Student: The target is a transcriptional regulator, with this sequence: MKNKAIEKAISIVGSQQLLAKRCGRSQPTVCDWLYGKNKVPVECVLRIVFATDGAVKAHEIRPDLPDLFPHPKGKSHAPDTQHTEVE

The starting nanobody is: QVQLVESGGGLVQAGGSLRLSCAASGFTFPIYAMAWYRQAPGKQRELVAAILDDGLTYYADFVKGRFTISRGNAKNTVYLQMNSLSVEDTAVYYCATLERLRGGRYSAYWGQGTQVTVSS

This is the structural model for those sequences.
């Protein structure tokens, strides 16, 4: 089962290798993202958004991090603390 | 102890400008990203702008070229220059930082916020 956000990003950028270069990662790392073996690191999320000229949205890449990447239709909520750790 | 101090908020007439500042201190590891979020009453918090450690910038679509994020000369300082403000920009603006830890982990920190109010 492929990650739809990453599949779209690869299509727009042109290849797994090109997307990896834009993220400062290896092509096997992007392949792992595509097939859901690893989550996209937080530091790569906005790089992918930029590489796709905004066609792929941050909340689509890491929907598990709504405090960092709010969904447009998500519910409003302040974090309980001024600090969180993420992967 | 990590601290984020926002300043520069206030009341401004529509069409006006404000410059927000955030000074961040107390980090053990390098700061990967600094960002501004905003939240208006009854609305979802939004990412407004971000600047990464290599200078790459991100702006939300609603910014429409009116805001500029930049790093200051001082370590871990970020600014948001806000021009052509409208009543829809009224919100509490929060500074945020992303500290890059070891082992592929990150710490995200948020400030207490600064109020921006745009009157017509």
């Amino acid at each position: 089962m492929k990650n739809k956000a990453i599949e779209k990003a690869i299509s727009i950028v042109g290849s797994q290798q090109l997307l990896a270069k834009r993220c400062g990662r290896s092509q096997p790392t992007v392949c792992d993202w595509l097939y859901g073996k690893n989550k996209v690191p937080v530091e790569c999320v906005l790089r992918i958004v930029f590489a796709t000229d905004g066609a792929v949205k941050a909340h689509e890449i890491r929907p598990d991090l709504p405090d960092l990447f709010p969904h447009p239709k998500g519910k409003s909520h302040a974090p309980d603390t001024q600090h969180t750790e993420v992967e | 102890q990590v601290q984020l101090v926002e300043s520069g908020g206030g009341l401004v007439q529509a069409g006006g400008s404000l410059r927000l500042s955030c000074a961040a201190s107390g980090f053990t590891f390098p700061i990967y990203a600094m960002a501004w979020y905003r939240q208006a009453p009854g609305k979802q918090r939004e990412l407004v702008a971000a600047i990464l450690d290599d200078g790459l910038t991100y702006y939300a679509d609603f910014v429409k070229g009116r805001f500029t994020i930049s790093r200051g000369n001082a370590k871990n300082t970020v600014y948001l220059q806000m021009n052509s403000l409208s009543v829809e920009d009224t919100a509490v603006y929060y500074c945020a930082t992303l500290e890059r830890l070891r082992g592929g982990r990150y710490s995200a920190y948020w400030g207490q916020g600064t109020q921006v109010t745009v009157s017509s």

Tutor: Every structure and every effect on binding we discuss is a computed prediction, not a measurement.

Student: Numbering straight along each chain, the first candidate is A108→V, in the binder's CDR3. What happens?

Tutor: Predicted binding is unchanged. A108 makes a backbone-to-backbone hydrogen bond with target T84, and valine keeps it. Valine also reaches target L68, but binder W110 loses its contact there, so one hydrophobic contact may simply replace another. The starting design remains the template, the best design so far, on which each swap is made.

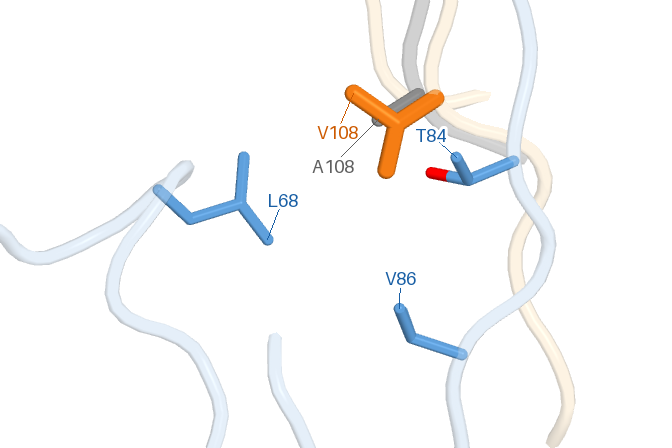
A108→V, with the old side chain in gray, the new one in orange, and target L68, T84 and V86 in blue. Throughout, dashed lines are the polar contacts of just the one model drawn; the text goes by what most predictions agree on, which may be fewer bonds.

Student: What about Y106→L, in the same loop?

Tutor: Predicted affinity decreases sharply. The tyrosine lies against target V42, E43 and E87, hydrogen-bonds to E43, and pairs its backbone with V86. Leucine keeps V42 and the backbone bond and leans on V86, but gives up E43 and E87. Binder Y32 and D53 also lose their bonds to target R47. Hydrophobic bulk alone seems a poor substitute for a ring with a hydroxyl.

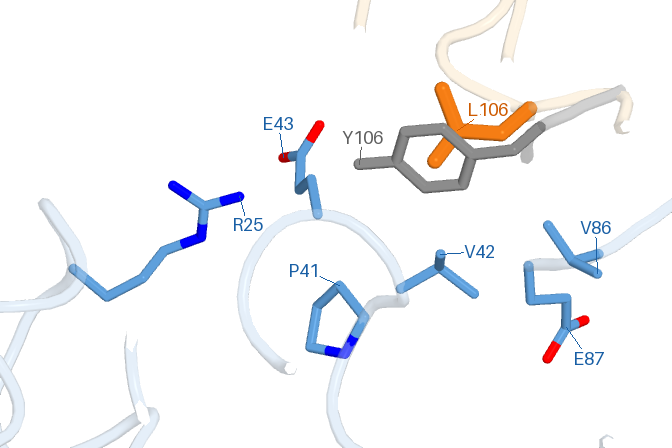
Y106→L, shown with target residues including V42, E43, V86 and E87.

Student: And L56→A, in CDR2?

Tutor: It underperforms in silico. L56 rests against F50 on a target helix, whereas alanine only grazes target R47. A methyl group is probably too short to cover that aromatic ring.

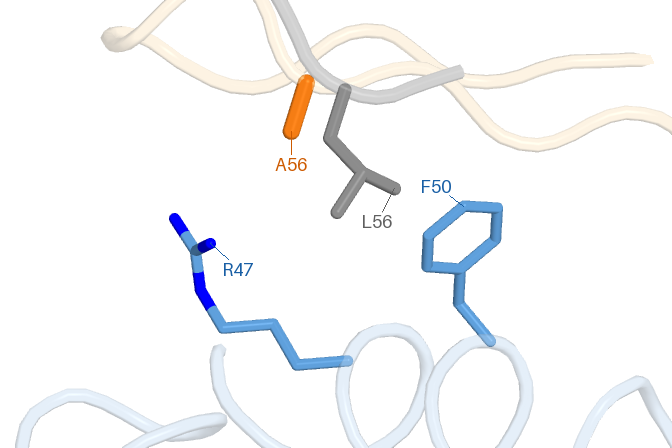
L56→A beside target R47 and F50.

Student: Staying in CDR2, how does D54→W fare?

Tutor: Predicted binding is reduced. D54 forms a salt bridge with target R47. Tryptophan lies against the same arginine, but that contact apparently does not make up for losing the opposite charge.

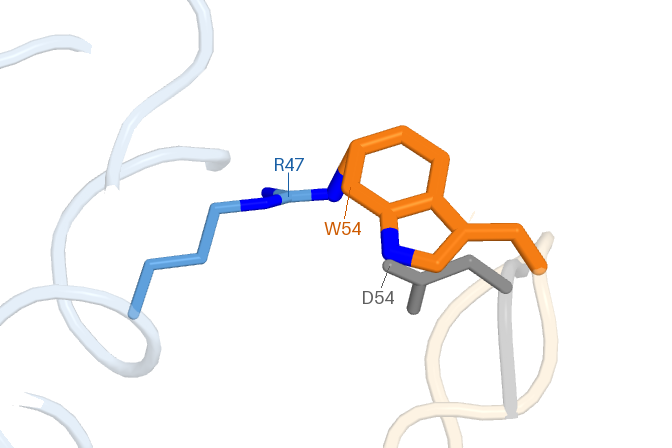
D54→W beside target R47.

Student: What does A108→G do?

Tutor: It is strongly disfavored by the calculation. The backbone bond to target T84 survives, so the local contacts do not explain the drop. Farther off, binder D53 loses its salt bridge to target R47, and binder Q44 shifts from target G74 to P72. Glycine's flexibility might loosen CDR3, but that is an inference.

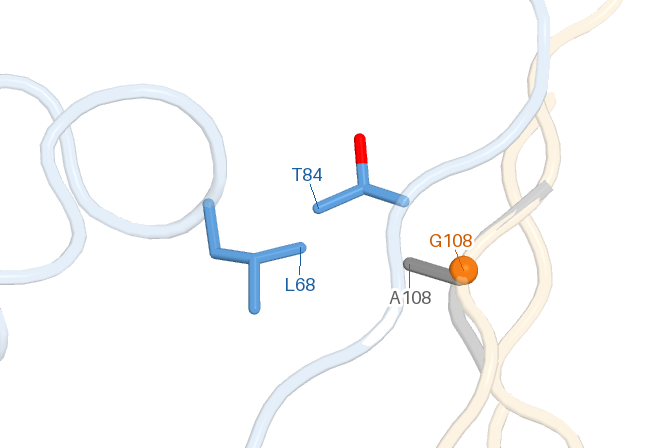
A108→G with target L68 and T84.

Student: Suppose the swap is Y106→K.

Tutor: That is predicted to impair binding. Lysine retains the backbone bond to target V86 and the contact with E87, but loses V42 and E43. Binder Y32 also lets go of target E43 and R47. Despite the nearby glutamates, the new positive charge finds no salt bridge.

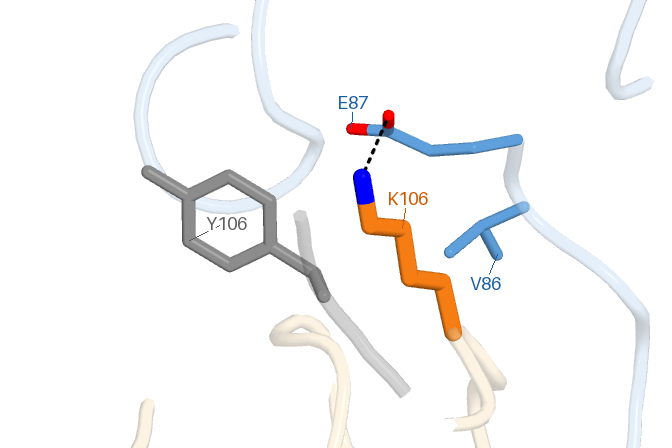
Y106→K with target V86 and E87, the old binder overlaid on the new pose.

Student: And next door, S107→R?

Tutor: Predicted affinity stays about the same. Serine hydrogen-bonds to target H83. Arginine instead lies along H83 and E85 and forms a salt bridge with the latter. The gain and loss may cancel, and the template keeps its serine.

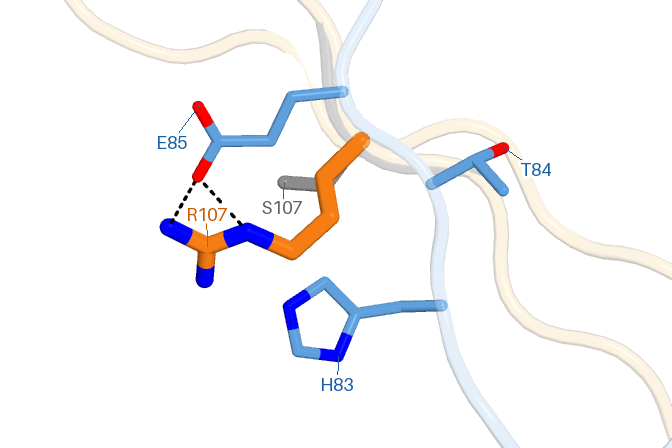
S107→R alongside target H83, T84 and E85.

Student: How about D54→L?

Tutor: The calculation disfavors it. The salt bridge to target R47 disappears, and leucine scarcely reaches that residue. Taken with the tryptophan candidate, this suggests that the negative charge is what matters at binder position 54.

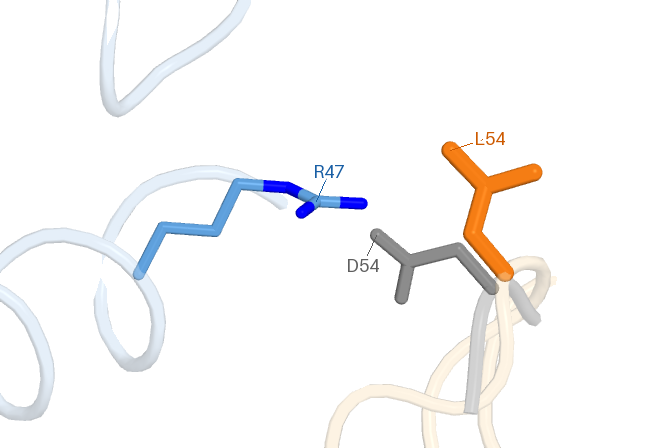
D54→L next to target R47.

Student: What comes of L98→I, in CDR3?

Tutor: Predicted binding is improved, and this candidate becomes the template. The contacts do not explain why: L98 touches target V42, isoleucine has no consistent partner on the target, and binder Y32 loses its hydrogen bond to target R47. Branching closer to the backbone might suit the base of the loop, though that is speculation.

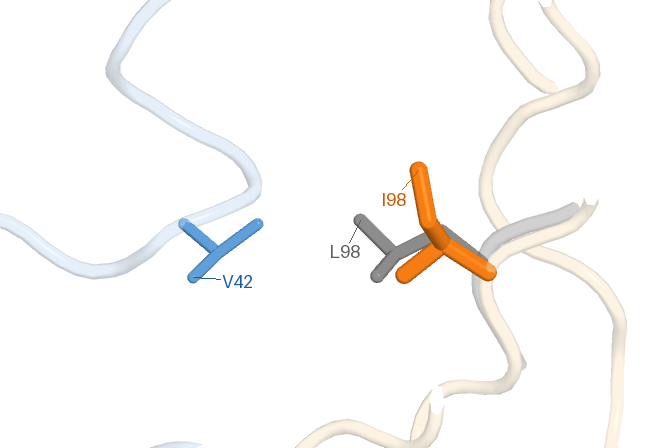
L98→I near target V42.

Student: With I98 in place, what does G104→N do?

Tutor: It leaves predicted binding unchanged. This CDR3 glycine only brushes target E87, and asparagine makes similarly faint contact with P41, V86 and E87. The position seems too peripheral for the amide to matter, and the swap is not kept.

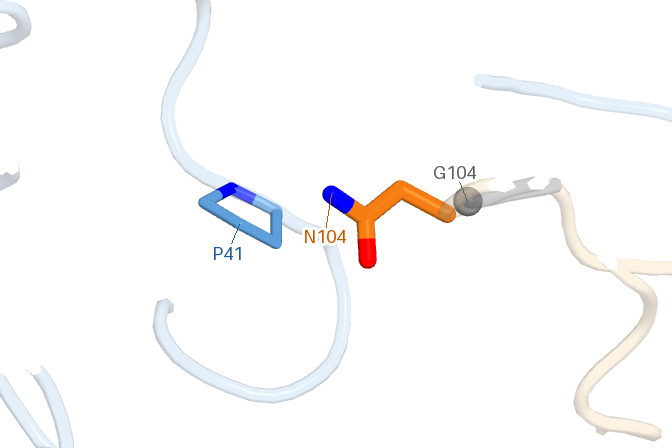
G104→N near target P41.

Student: And Y106→L on this template?

Tutor: Predicted binding is again greatly reduced. Leucine touches target V42 and V86 and holds the backbone bond, but loses E43 and E87. This time no contacts are lost elsewhere, which points to the tyrosine's own interactions as the likely cause.

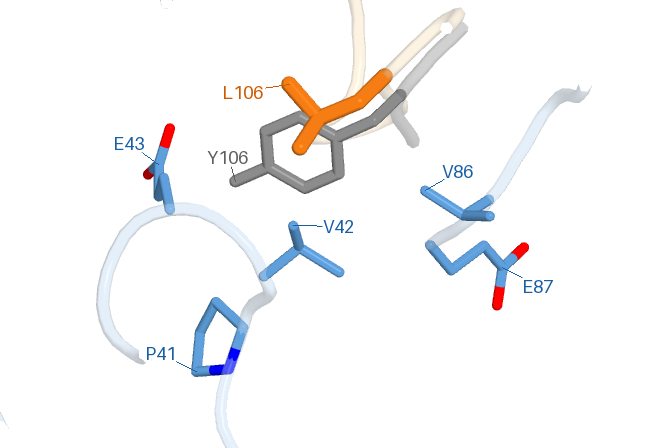
Y106→L among target P41, V42, E43, V86 and E87.

Student: What is the result for S107→T?

Tutor: Predicted affinity decreases. Threonine touches target H83 but does not reproduce serine's hydrogen bond. Binder Y109 also loses its hydrogen bond to H83, L101 its contact with target E85, and W110 its backbone bond to target Q82. Since the larger arginine is tolerated, the trouble may be threonine's branch disturbing how CDR3 lines up with the target strand.

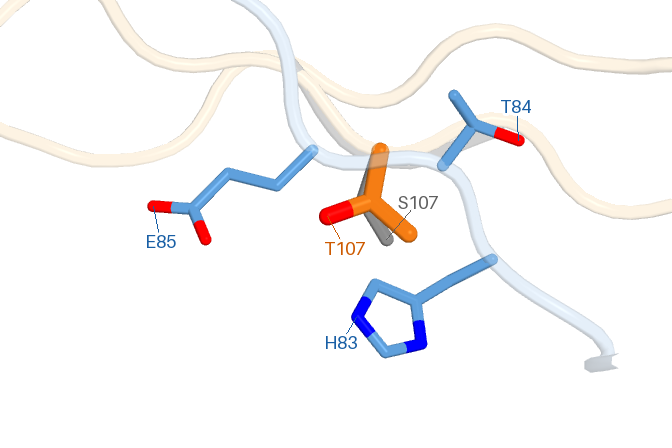
S107→T alongside target H83, T84 and E85.

Student: What about R100→Y, also in CDR3?

Tutor: This candidate underperforms the template in silico. R100 forms a salt bridge with target E43, while tyrosine finds no lasting contact. Binder Q44 and Y106 gain contacts with target P70 and V86, respectively, but these apparently cannot replace the charge pair.

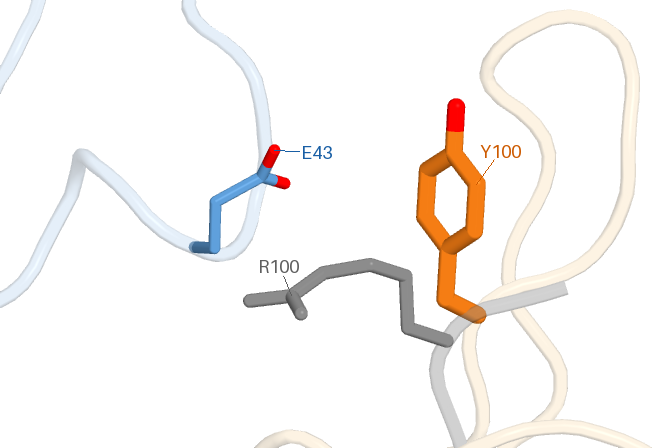
R100→Y near target E43.

Student: Back in CDR2, how does Y58→M do?

Tutor: It is predicted to impair binding severely. Y58 sits against L46 and V49 on the target helix. Methionine touches both and adds F50, so the contacts alone do not account for the result. Perhaps a rigid, flat ring fits this surface better than a flexible chain.

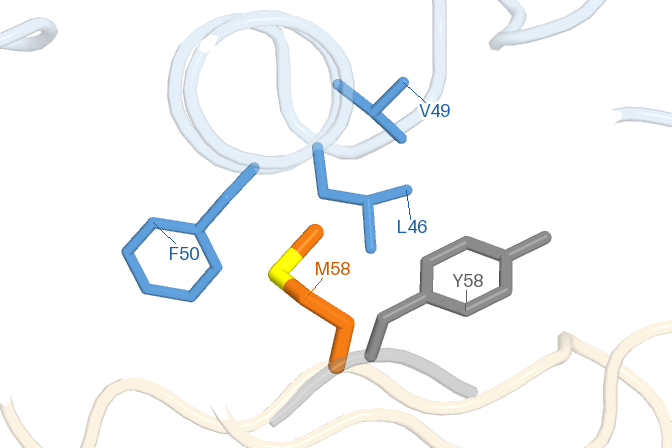
Y58→M with target L46, V49 and F50.

Student: And its neighbor, T57→W?

Tutor: Predicted affinity increases. Threonine hardly reaches target F50, whereas tryptophan settles against it. The broad indole plausibly covers more of this hydrophobic patch, beside binder L56 and Y58. The template now carries both W57 and I98.

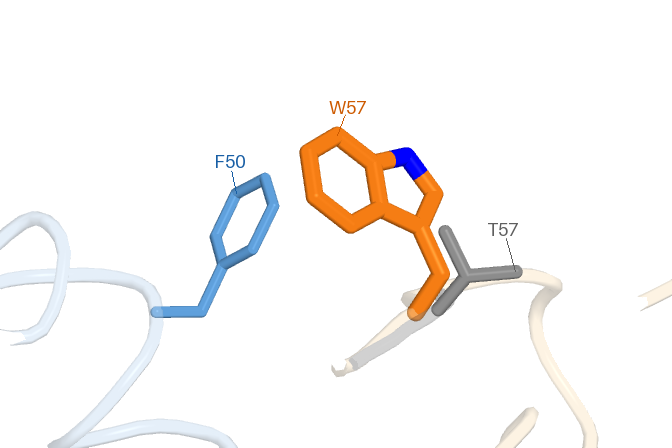
T57→W beside target F50.

Student: What happens with A108→Y?

Tutor: Predicted binding is reduced. Tyrosine keeps the backbone bond to target T84, adds contacts with D67, L68, T84 and V86, and hydrogen-bonds to D67. Binder R45 and Y94 gain contacts too. However, binder W110 loses target L68, S107 its hydrogen bond to target H83, and W57 its contact with target F50. The large ring seems to make room for itself at the expense of other interactions.

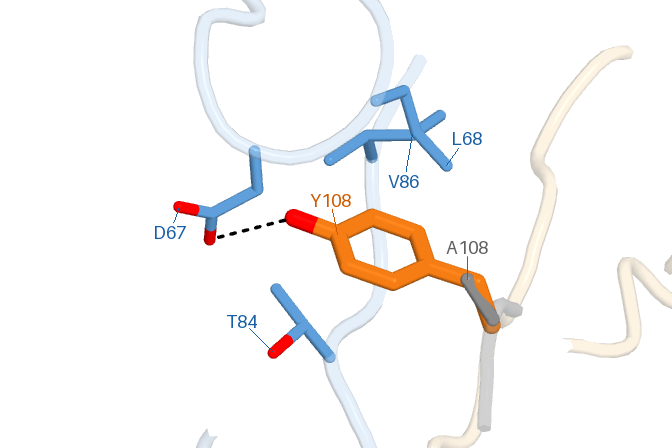
A108→Y among target D67, L68, T84 and V86.

Student: How does Y106→D turn out?

Tutor: The calculation strongly disfavors it. In the current template, Y106 touches target V42 and E43 and hydrogen-bonds to E43 and the V86 backbone. With aspartate, the binder cannot be placed reliably, so there are no new contacts to interpret. Repulsion from target E43 and E87 is one possible reason.

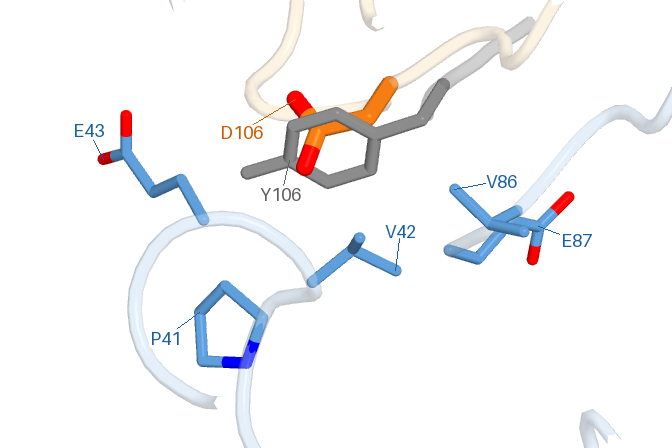
Y106→D with target P41, V42, E43, V86 and E87.

Student: And Y106→A?

Tutor: Predicted affinity decreases steeply. Alanine keeps only the backbone bond to target V86, leaving V42 and E43 behind. Elsewhere, binder L47 gains contact with target L46, and binder D61 loses a salt bridge to target K57. Backbone pairing alone appears insufficient at this position.

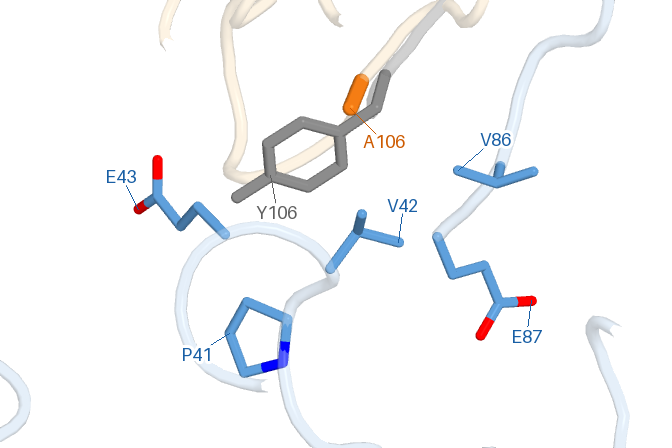
Y106→A with target P41, V42, E43, V86 and E87.

Student: What about Y106→W?

Tutor: It underperforms in silico by a wide margin. Tryptophan preserves the contacts with target V42 and E43 and the backbone bond to V86, but not the hydrogen bond to E43. Binder I98 gains contacts with target V42 and L68, while binder R100 comes close to target R25, another positive charge. Every replacement with an interpretable pose lacks the E43 hydrogen bond, so tyrosine's hydroxyl probably matters along with its shape.

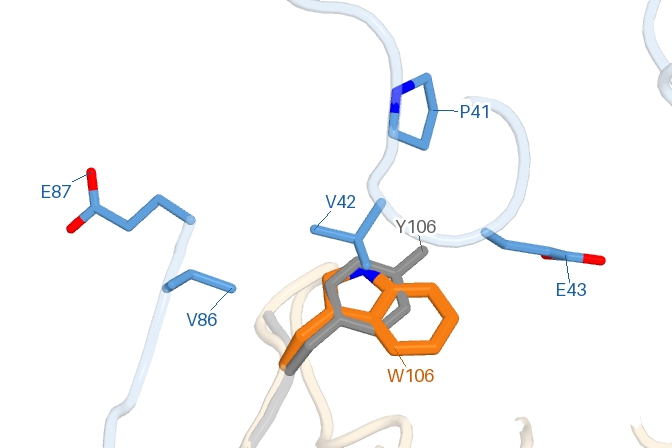
Y106→W with target P41, V42, E43, V86 and E87.

Student: Which design comes out best overall?

Tutor: The template carrying T57→W/L98→I. It outperforms the starting nanobody in silico, and its interface is predicted with confidence. Its sequence is: QVQLVESGGGLVQAGGSLRLSCAASGFTFPIYAMAWYRQAPGKQRELVAAILDDGLWYYADFVKGRFTISRGNAKNTVYLQMNSLSVEDTAVYYCATIERLRGGRYSAYWGQGTQVTVSS

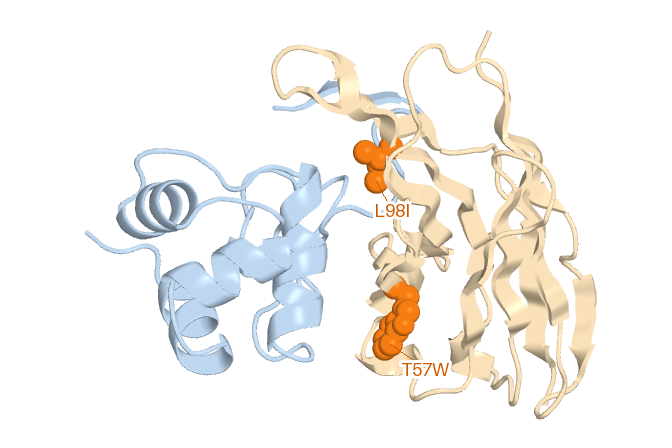
The whole final complex, with the target in pale blue, the binder in pale orange, and the T57→W/L98→I side chains as orange spheres.

Student: So what does this target want from a binder?

Tutor: The predictions favor a CDR3 that runs along the target strand, with the backbones of binder Y106, A108 and W110 bonded to target V86, T84 and Q82. Binder position 106 calls for tyrosine, whose ring and hydroxyl also engage V42 and E43 on the target helix. Position 108 suits a small side chain, alanine or valine, and 107 accepts serine or arginine. Isoleucine is preferred to leucine at 98, for reasons the contacts leave open.

Along that helix, the calculation favors complementary charges: binder R100 against target E43, and binder D54 against target R47. It also favors hydrophobic cover for target L46, V49 and F50, supplied by binder L56, W57 and Y58.

The predictions argue against replacing binder Y106, removing either charge pair, shortening L56, or trading the Y58 ring for methionine. They also disfavor threonine at 107 and glycine or tyrosine at 108. Extra contacts alone are a poor guide, since several candidates gain them while predicted binding is reduced.